One leucine on the target lies where the binder's helix and its pairing strand come together, and side chains from both reach it. The target is the response regulator protein VraR from Amycolatopsis, or possibly one domain of it, and the binder is a 65-residue minibinder.

Target sequence: MELVFAGIGDIDLAARAGSVAAAVREVELTHPDLVLLDRRLPDGDGIEVIARLRDLAAAPKVLLLTAEVTAGVATRVVEAGGSGVVAKTAGLDQLADAIRRAAAGEMVFDAVLLGEVIDRLSGRGTPAELTAREREILRLFADGATVEEITRRLHLARNTVRNHAQRALAKLGAHSRLEAVAIARRRGLLD

Starting binder: MRRRRYKIEVEVEDGDVVYRETVEVEAEDEDELRSLISLARIYVMMKHIPGSVLMIRMRERERER

In silico complex, binder last:
């Protein structure tokens, strides 16, 4: 791999954490300027960490790392108080640029993605239309049910539950069950 | 000032697994190189270690005078 990079700011890695709980502790200990945060953590959704870090007295800027950058993910990052999203496939130059811009207080999204985020927050995007079955499955997830429990309760095959869940997540622009539930609650889609 | 090309061998650990990757960078001095080493470590962690939270500190060289 060949990368040509000239930086005018210092980027130092101060600490690493491998979980939501550890991340909060490390932020309080190291007082970072920026947190680069994986969406998928062993003890929870990384987007939830953004909100927890926002509430700290010296809150750092937060960039979310994700395998796929979508308007749904970007919207959730903005709603939680984060500064942007970086694809895990990003090159070194893109990563450095994102870190510097976020630390400087800029929002890190491209112009097309930002437009889509604004549309979703204003309600002008294509409406998500959940089927009755999709809504029912999301409601069960909100109650803490596992896929296995849902298959038993609804008398559905495991693949059928996963397909309904996947379709519901796509319609809401979510990348996790917790994210989908949060979006659905915010939009009043769950009773 | 002349920019020099460096090959940096980055090693990062995730439990018992060790990831090693060589990154090529160009830097004018040791302070810039130090920052690029940190960035290269962040980059390798981003590529290989799922479930990471990385705490980053920004320092401006001229502010440190």
């Amino acid at each position: 791999m060949e990368l040509v990079f000239a930086g005018i700011g210092d980027i130092d890695l101060a600490a690493r954490a491998g979980s939501v709980a550890a991340a909060v502790r490390e932020v309080e200990l190291t007082h970072p300027d920026l947190v680069l945060l994986d969406r998928r953590l062993p003890d929870g959704d990384g987007i939830e960490v953004i909100a927890r870090l926002r509430d700290l007295a010296a809150a750092p800027k937060v960039l979310l790392l994700t395998a796929e950058v979508t308007a749904g993910v970007a919207t959730r990052v903005v709603e939680a108080g984060g500064s942007g999203v970086v694809a895990k496939t990003a090159g070194l130059d893109q990563l450095a640029d994102a870190i510097r811009r976020a630390a400087a207080g800029e929002m890190v999204f491209d112009a097309v993605l930002l437009g889509e985020v604004i549309d979703r927050l204003s309600g002008r995007g294509t409406p998500a239309e959940l089927t009755a079955r999709e809504r029912e499955i999301l409601r069960l997830f909100a109650d803490g049910a596992t896929v296995e429990e849902i298959t038993r309760r609804l008398h559905l095959a495991r693949n059928t539950v996963r397909n309904h869940a996947q379709r519901a997540l796509a319609k809401l622009g979510a990348h996790s069950r917790l994210e989908a539930v949060a979006i659905a609650r915010r939009r009043g889609l769950l009773d | 000032m002349r920019r020099r090309r460096y090959k940096i061998e980055v090693e990062v650990e995730d439990g018992d697994v060790v990831y090693r990757e060589t990154v090529e960078v160009e830097a004018e001095d040791e302070d810039e190189l130090r920052s690029l080493i940190s960035l290269a470590r962040i980059y390798v962690m981003m590529k290989h270690i799922p479930g990471s939270v990385l705490m980053i500190r920004m320092r401006e060289r001229e502010r440190e005078r």

All structures and binding outcomes here come from computer prediction, and none has been measured in an experiment.

That leucine is the target's L13. The binder's third strand runs between target segments, hydrogen bonding to the backbone at D12 to A17 and at D33 to D38. Its first helix lies against L13 and a nonpolar patch around L65, L92 and L95. Each variant is made from the running best, initially the starting binder, and compared with it. Swaps are always in the binder.

## Variant 1: positions 43 and 53

Swapping Y to F at position 43 and V to G at position 53 leaves predicted binding about the same. In the first helix, F43 still covers the target's G91, L92 and L95, losing only M1. In the third strand, G53 gives up packing against the target's A17, A23, L37 and L41 but keeps its backbone hydrogen bond to A17. That bond may matter more than the side chain. The starting binder stays.

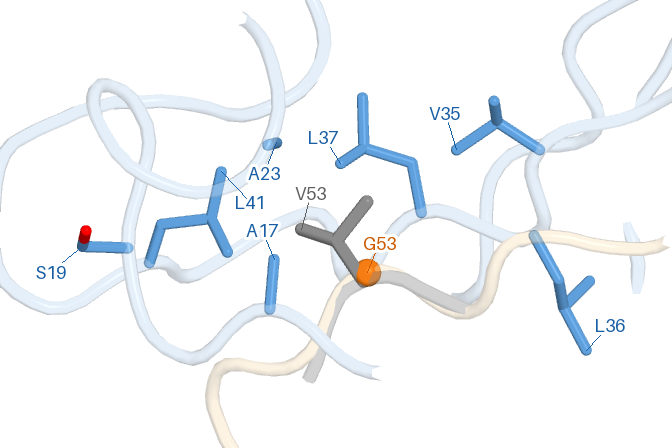
V to G at position 53, with the old side chain in gray, the new residue in orange and target residues, including A17, A23, L37 and L41, in blue. Here and below, any dashes link polar atoms that lie close in one sampled model; the description keeps to bonds found in a majority of the models.

## Variant 2: positions 26 and 53

With E to D at position 26 and V to I at position 53, no real change in binding is predicted. The shorter D26, in the second strand, loses the target's V4. I53 keeps the valine's contacts and also reaches the target's S19. Position 53 appears tolerant of both smaller and larger residues, and neither swap is kept.

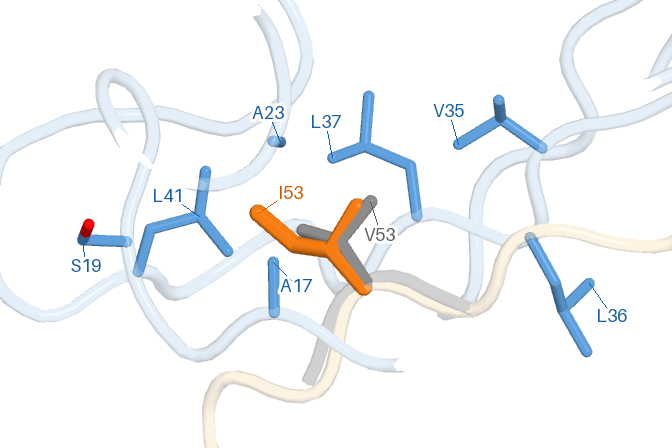
V to I at position 53, near the target's A17, S19, A23, L37 and L41.

## Variant 3: position 34

R to Y at position 34 is expected to give a binder of similar strength. This first-helix arginine forms a salt bridge with the target's D10, whereas tyrosine finds no lasting partner. The bridge seems dispensable, as charge pairs often are when water competes for them. The running best is unchanged.

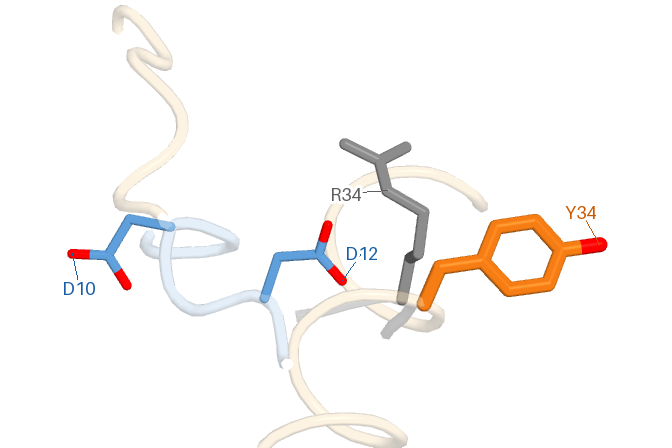
R to Y at position 34, beside the target's D10 and D12.

## Variant 4: position 59

Changing R to H at position 59 has little effect on predicted binding. This residue, in the second helix just past the pairing strand, keeps its backbone hydrogen bond with the target's D10. The ring adds contact with the target's D12, to no evident benefit, and the swap is set aside.

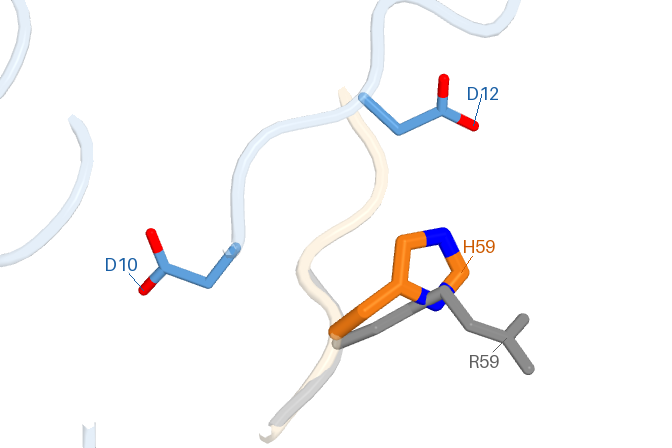
R to H at position 59, with the target's D10 and D12.

## Variant 5: position 26

E to A at position 26 is predicted neither to strengthen nor to weaken binding. The second strand trades side-chain packing on the target's V4 for a backbone hydrogen bond with its F5. As with aspartate earlier, losing V4 appears to cost little. The starting binder remains the running best.

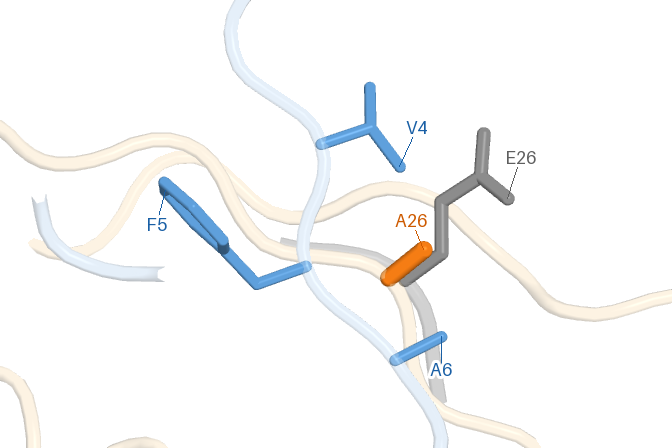
E to A at position 26, alongside the target's V4, F5 and A6.

## Variant 6: positions 38 and 46

Together, S to M at position 38 and M to I at position 46 are predicted to strengthen binding. Both sit in the first helix. S38 hydrogen bonds to the backbone of the target's I11, while M38 packs against that residue, which the binder's L39 now touches too. I46 holds the target's L65 and L95 and lets go of K88.

Nonpolar side chains suit these surroundings, and better burial of I11 is a plausible explanation. However, the binder's L39 loses L92 and L95, its I42 loses L13, and neither swap is tested alone. Both carry forward in the new running best.

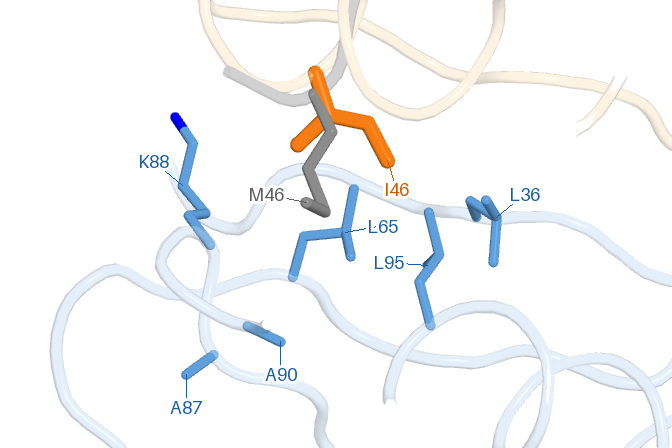
M to I at position 46, near the target's L65, K88 and L95.

## Variant 7: positions 35 and 57

The variant with S to Y at position 35 and R to K at position 57 is expected to be a much weaker binder. In the first helix, S35 hydrogen bonds to the target's backbone at G9. Y35 instead spreads over I8, G9 and I11 and hydrogen bonds to D10, I11 and R100. In the third strand, K57 keeps the bonds to the target's D12 and H31 and touches P32, but loses arginine's bond to the T30 backbone.

The added contacts do not explain the drop. The ring may crowd a tight spot, or lysine may poorly replace arginine's broad hydrogen-bonding group. Both swaps are dropped.

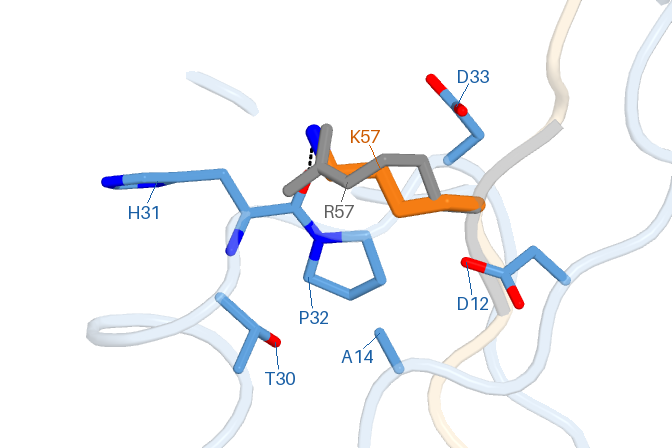
R to K at position 57, among the target's D12, T30, H31 and P32.

## Variant 8: positions 13 and 39

Predicted binding weakens with E to R at position 13 and L to K at position 39. The first strand loses its hydrogen bond to the target's R16. In the first helix, K39 still touches the target's A96, but exchanges packing on I11 for a salt bridge with D10. Putting a charge among nonpolar residues is a likely cost, although either swap could be responsible. Neither is kept.

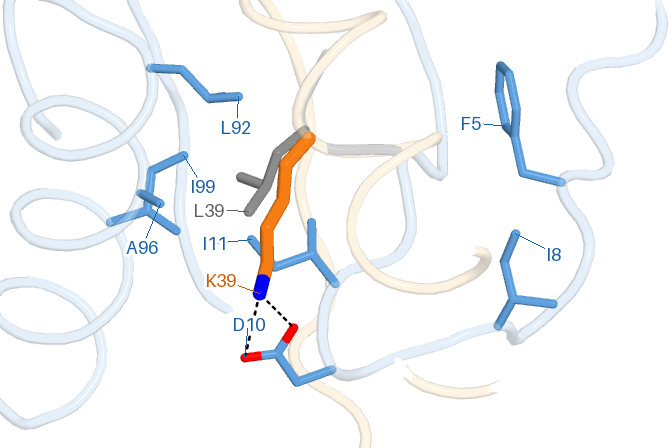
L to K at position 39, near the target's D10, I11 and A96.

## Variant 9: positions 55 and 57

Combining M to I at position 55 with R to E at position 57 is predicted to weaken binding. Both third-strand residues keep their backbone pairing. The shorter, branched I55 no longer reaches the target's R16, A17, V27 or V35. E57 loses the bonds to the target's T30 and H31 backbone and brings a negative charge close to D33. Poorer filling and repulsion could each contribute, and the running best stands.

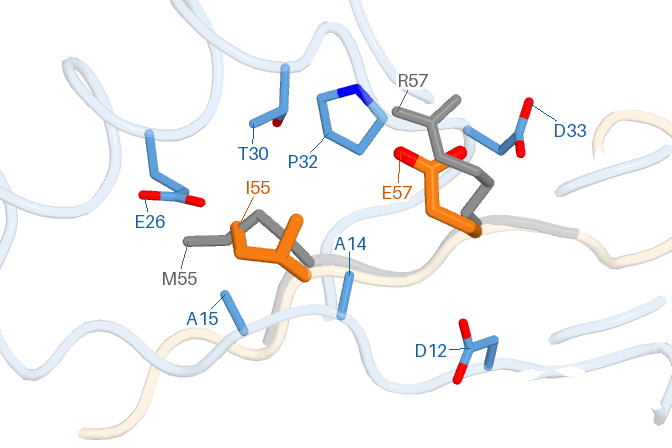
M to I at position 55 and R to E at position 57, with the target's A15, E26, T30, P32 and D33.

## Variant 10: positions 32 and 59

E to L at position 32 plus R to Y at position 59 leaves the predicted strength much as it was. In the first helix, L32 picks up the target's F5, where glutamate has no stable contact in the running best. Y59 packs against and hydrogen bonds with the target's D10, as arginine does. The extra nonpolar contact brings no visible gain, and the pair is set aside.

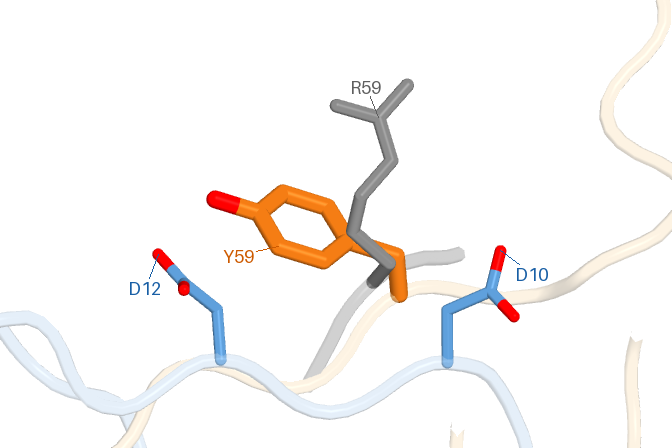
R to Y at position 59, beside the target's D10 and D12.

## Variant 11: position 59

R to H at position 59, now alongside M38 and I46, is expected to make a stronger binder. The backbone bond to the target's D10 persists, while side-chain packing moves from D10 to the target's I8. The binder's R34 also gains contact with the target's F5.

The compact ring may fit this target loop better. Since the same swap was neutral in the starting binder, its value seems to depend on the altered first helix. H59 joins the running best.

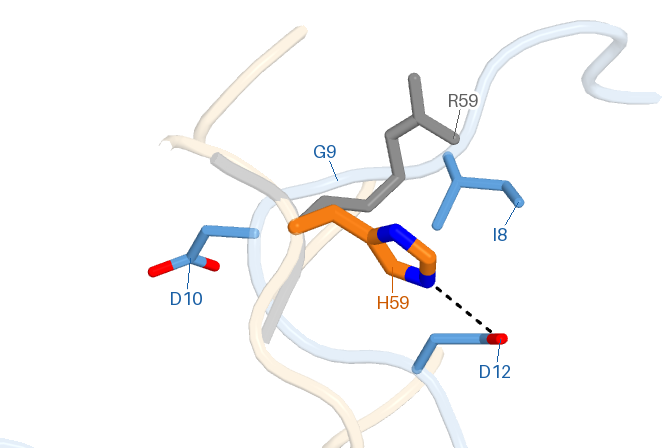
R to H at position 59, by the target's I8, G9, D10 and D12.

## Variant 12: position 31

For D to E at position 31, the prediction is essentially unchanged binding. This first-helix aspartate has no persistent target contact, and the longer glutamate only grazes the target's G9. The position appears peripheral, and D31 stays.

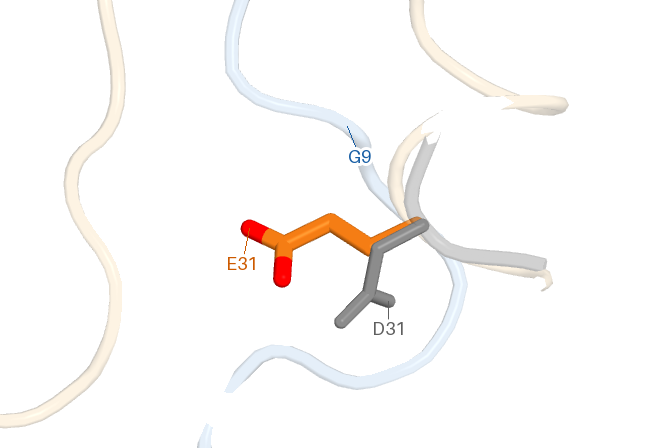
D to E at position 31, near the target's G9.

## Variant 13: positions 34 and 55

With R to Y at position 34 and M to F at position 55, the variant is expected to bind about as well as the running best. Y34 leaves the target's F5 for G7, I8 and G9, and hydrogen bonds to D12. F55 keeps methionine's contacts and adds the target's R16, A17 and V35. Losses elsewhere, including the binder's Y43 on L95 and H59 on I8, may offset these gains. Neither swap carries forward.

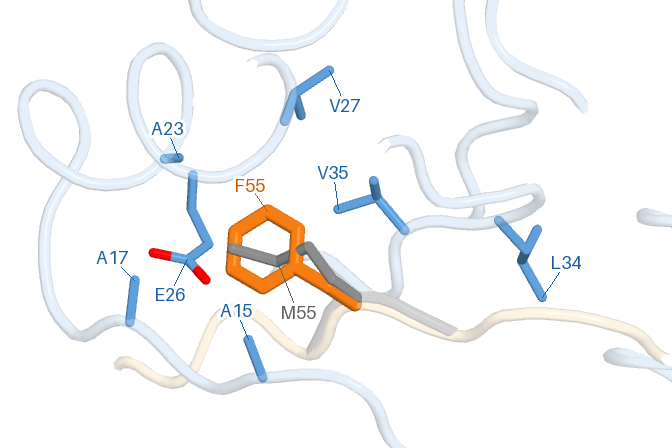
M to F at position 55, among the target's A15, A17, A23, E26, V27 and V35.

## Variant 14: positions 34 and 51

Predicted binding holds steady after R to W at position 34 and G to Y at position 51. W34 touches the target's G7 in place of F5. Y51, in the loop before the third strand, keeps the backbone bond to the target's D38 and lies against R40, L41 and P42. There is apparently room for large rings here, but no reward, so the running best stays.

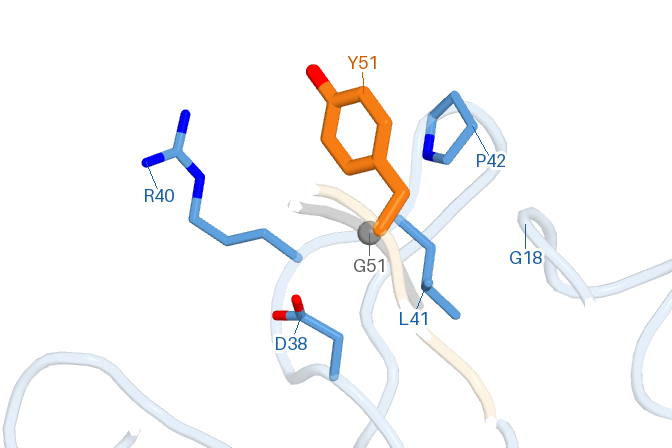
G to Y at position 51, next to the target's D38, R40, L41 and P42.

## Variant 15: positions 31 and 34

Pairing D to E at position 31 with R to Y at position 34 makes no clear difference to predicted binding. E31 brushes the target's I8 and G9, and Y34 keeps F5 while adding I8. Each swap was also neutral alone, suggesting that this end of the helix is permissive. Both are set aside.

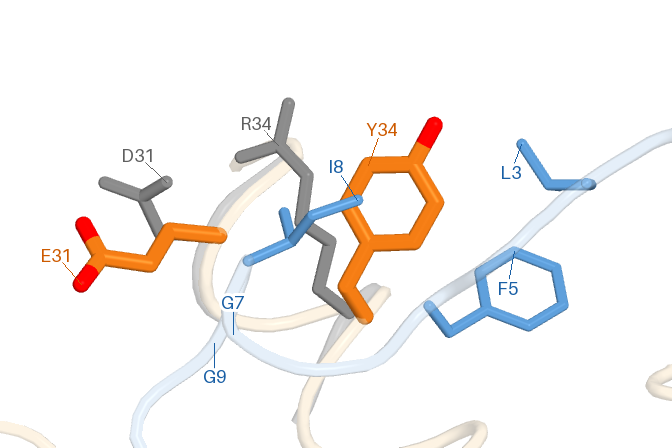
R to Y at position 34 and D to E at position 31, near the target's F5, I8 and G9.

## Variant 16: position 45

M to T at position 45 is expected to give a weaker binder. Methionine reaches from the first helix to the target's L13, whereas threonine only skims R16. A short, polar side chain probably leaves the leucine less well covered, and threonine is also less suited to a helix. The binder's R34 and H59 lose their contacts with F5 and I8 as well. M45 is retained.

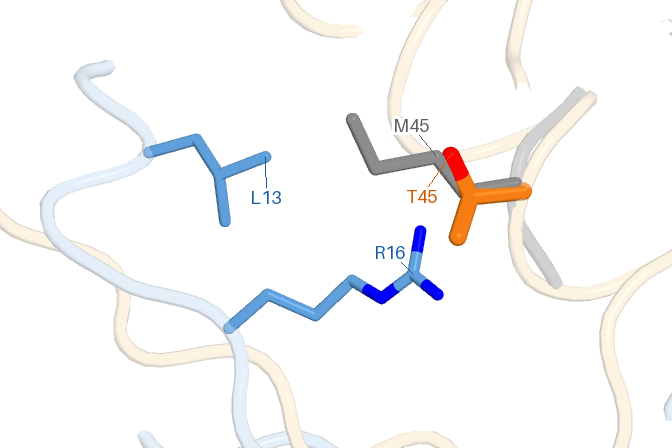
M to T at position 45, with the target's L13 and R16.

## Variant 17: position 55

On its own, M to F at position 55 is predicted to leave binding about level. The ring again adds the target's R16, A17 and V35, so the pocket seems to accept it without preferring it, and M55 stays. The binder's H59 loses I8, as in several other neutral variants, so that contact alone is unlikely to explain histidine's earlier benefit.

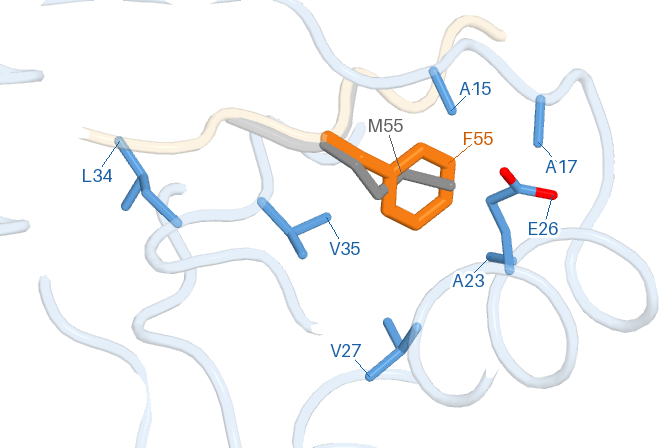
M to F at position 55, with the target's A15, A17, A23, E26, V27 and V35.

## What the target asks for

The best design overall is variant 11, carrying S to M at position 38, M to I at position 46 and R to H at position 59. It is expected to be a much stronger binder than the start, and its interface is modelled with confidence.

Final binder: MRRRRYKIEVEVEDGDVVYRETVEVEAEDEDELRSLIMLARIYVMIKHIPGSVLMIRMHERERER

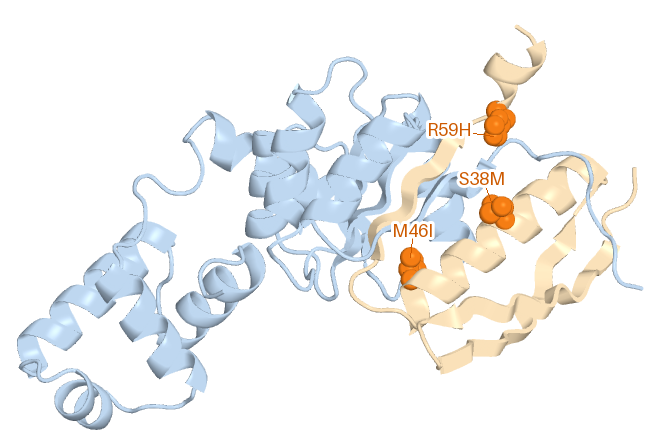
The final complex, with the target in pale blue, the binder in pale orange and the side chains that differ from the start as orange spheres.

The predictions favor a binder strand, positions 52 to 58, that pairs with the target's backbone on both sides. Its L54, I56 and M58, never varied here, supply nonpolar contacts with the target's L13, L36, I99 and I11. Position 55 accepts methionine or phenylalanine against the target's A23 and V27. Arginine is the safest choice at 57, where it bonds to the target's T30 backbone.

On the helix, the predictions favor nonpolar side chains: M38 and L39 on the target's I11, M45 on L13, an aromatic ring at 43 on L92 and L95, and I46 on L65 and L95. With M38 and I46 present, histidine is preferred at 59. Binder positions 26, 31, 32, 34, 51 and 53 look tolerant, and extra contacts there bring no predicted gain.

The clearest thing to avoid is a short, polar residue like threonine at 45. Tyrosine at 35, lysine at 39, arginine at 13, isoleucine at 55, and lysine or glutamate at 57 are also suspect, though each appears only within a pair of swaps predicted to weaken binding.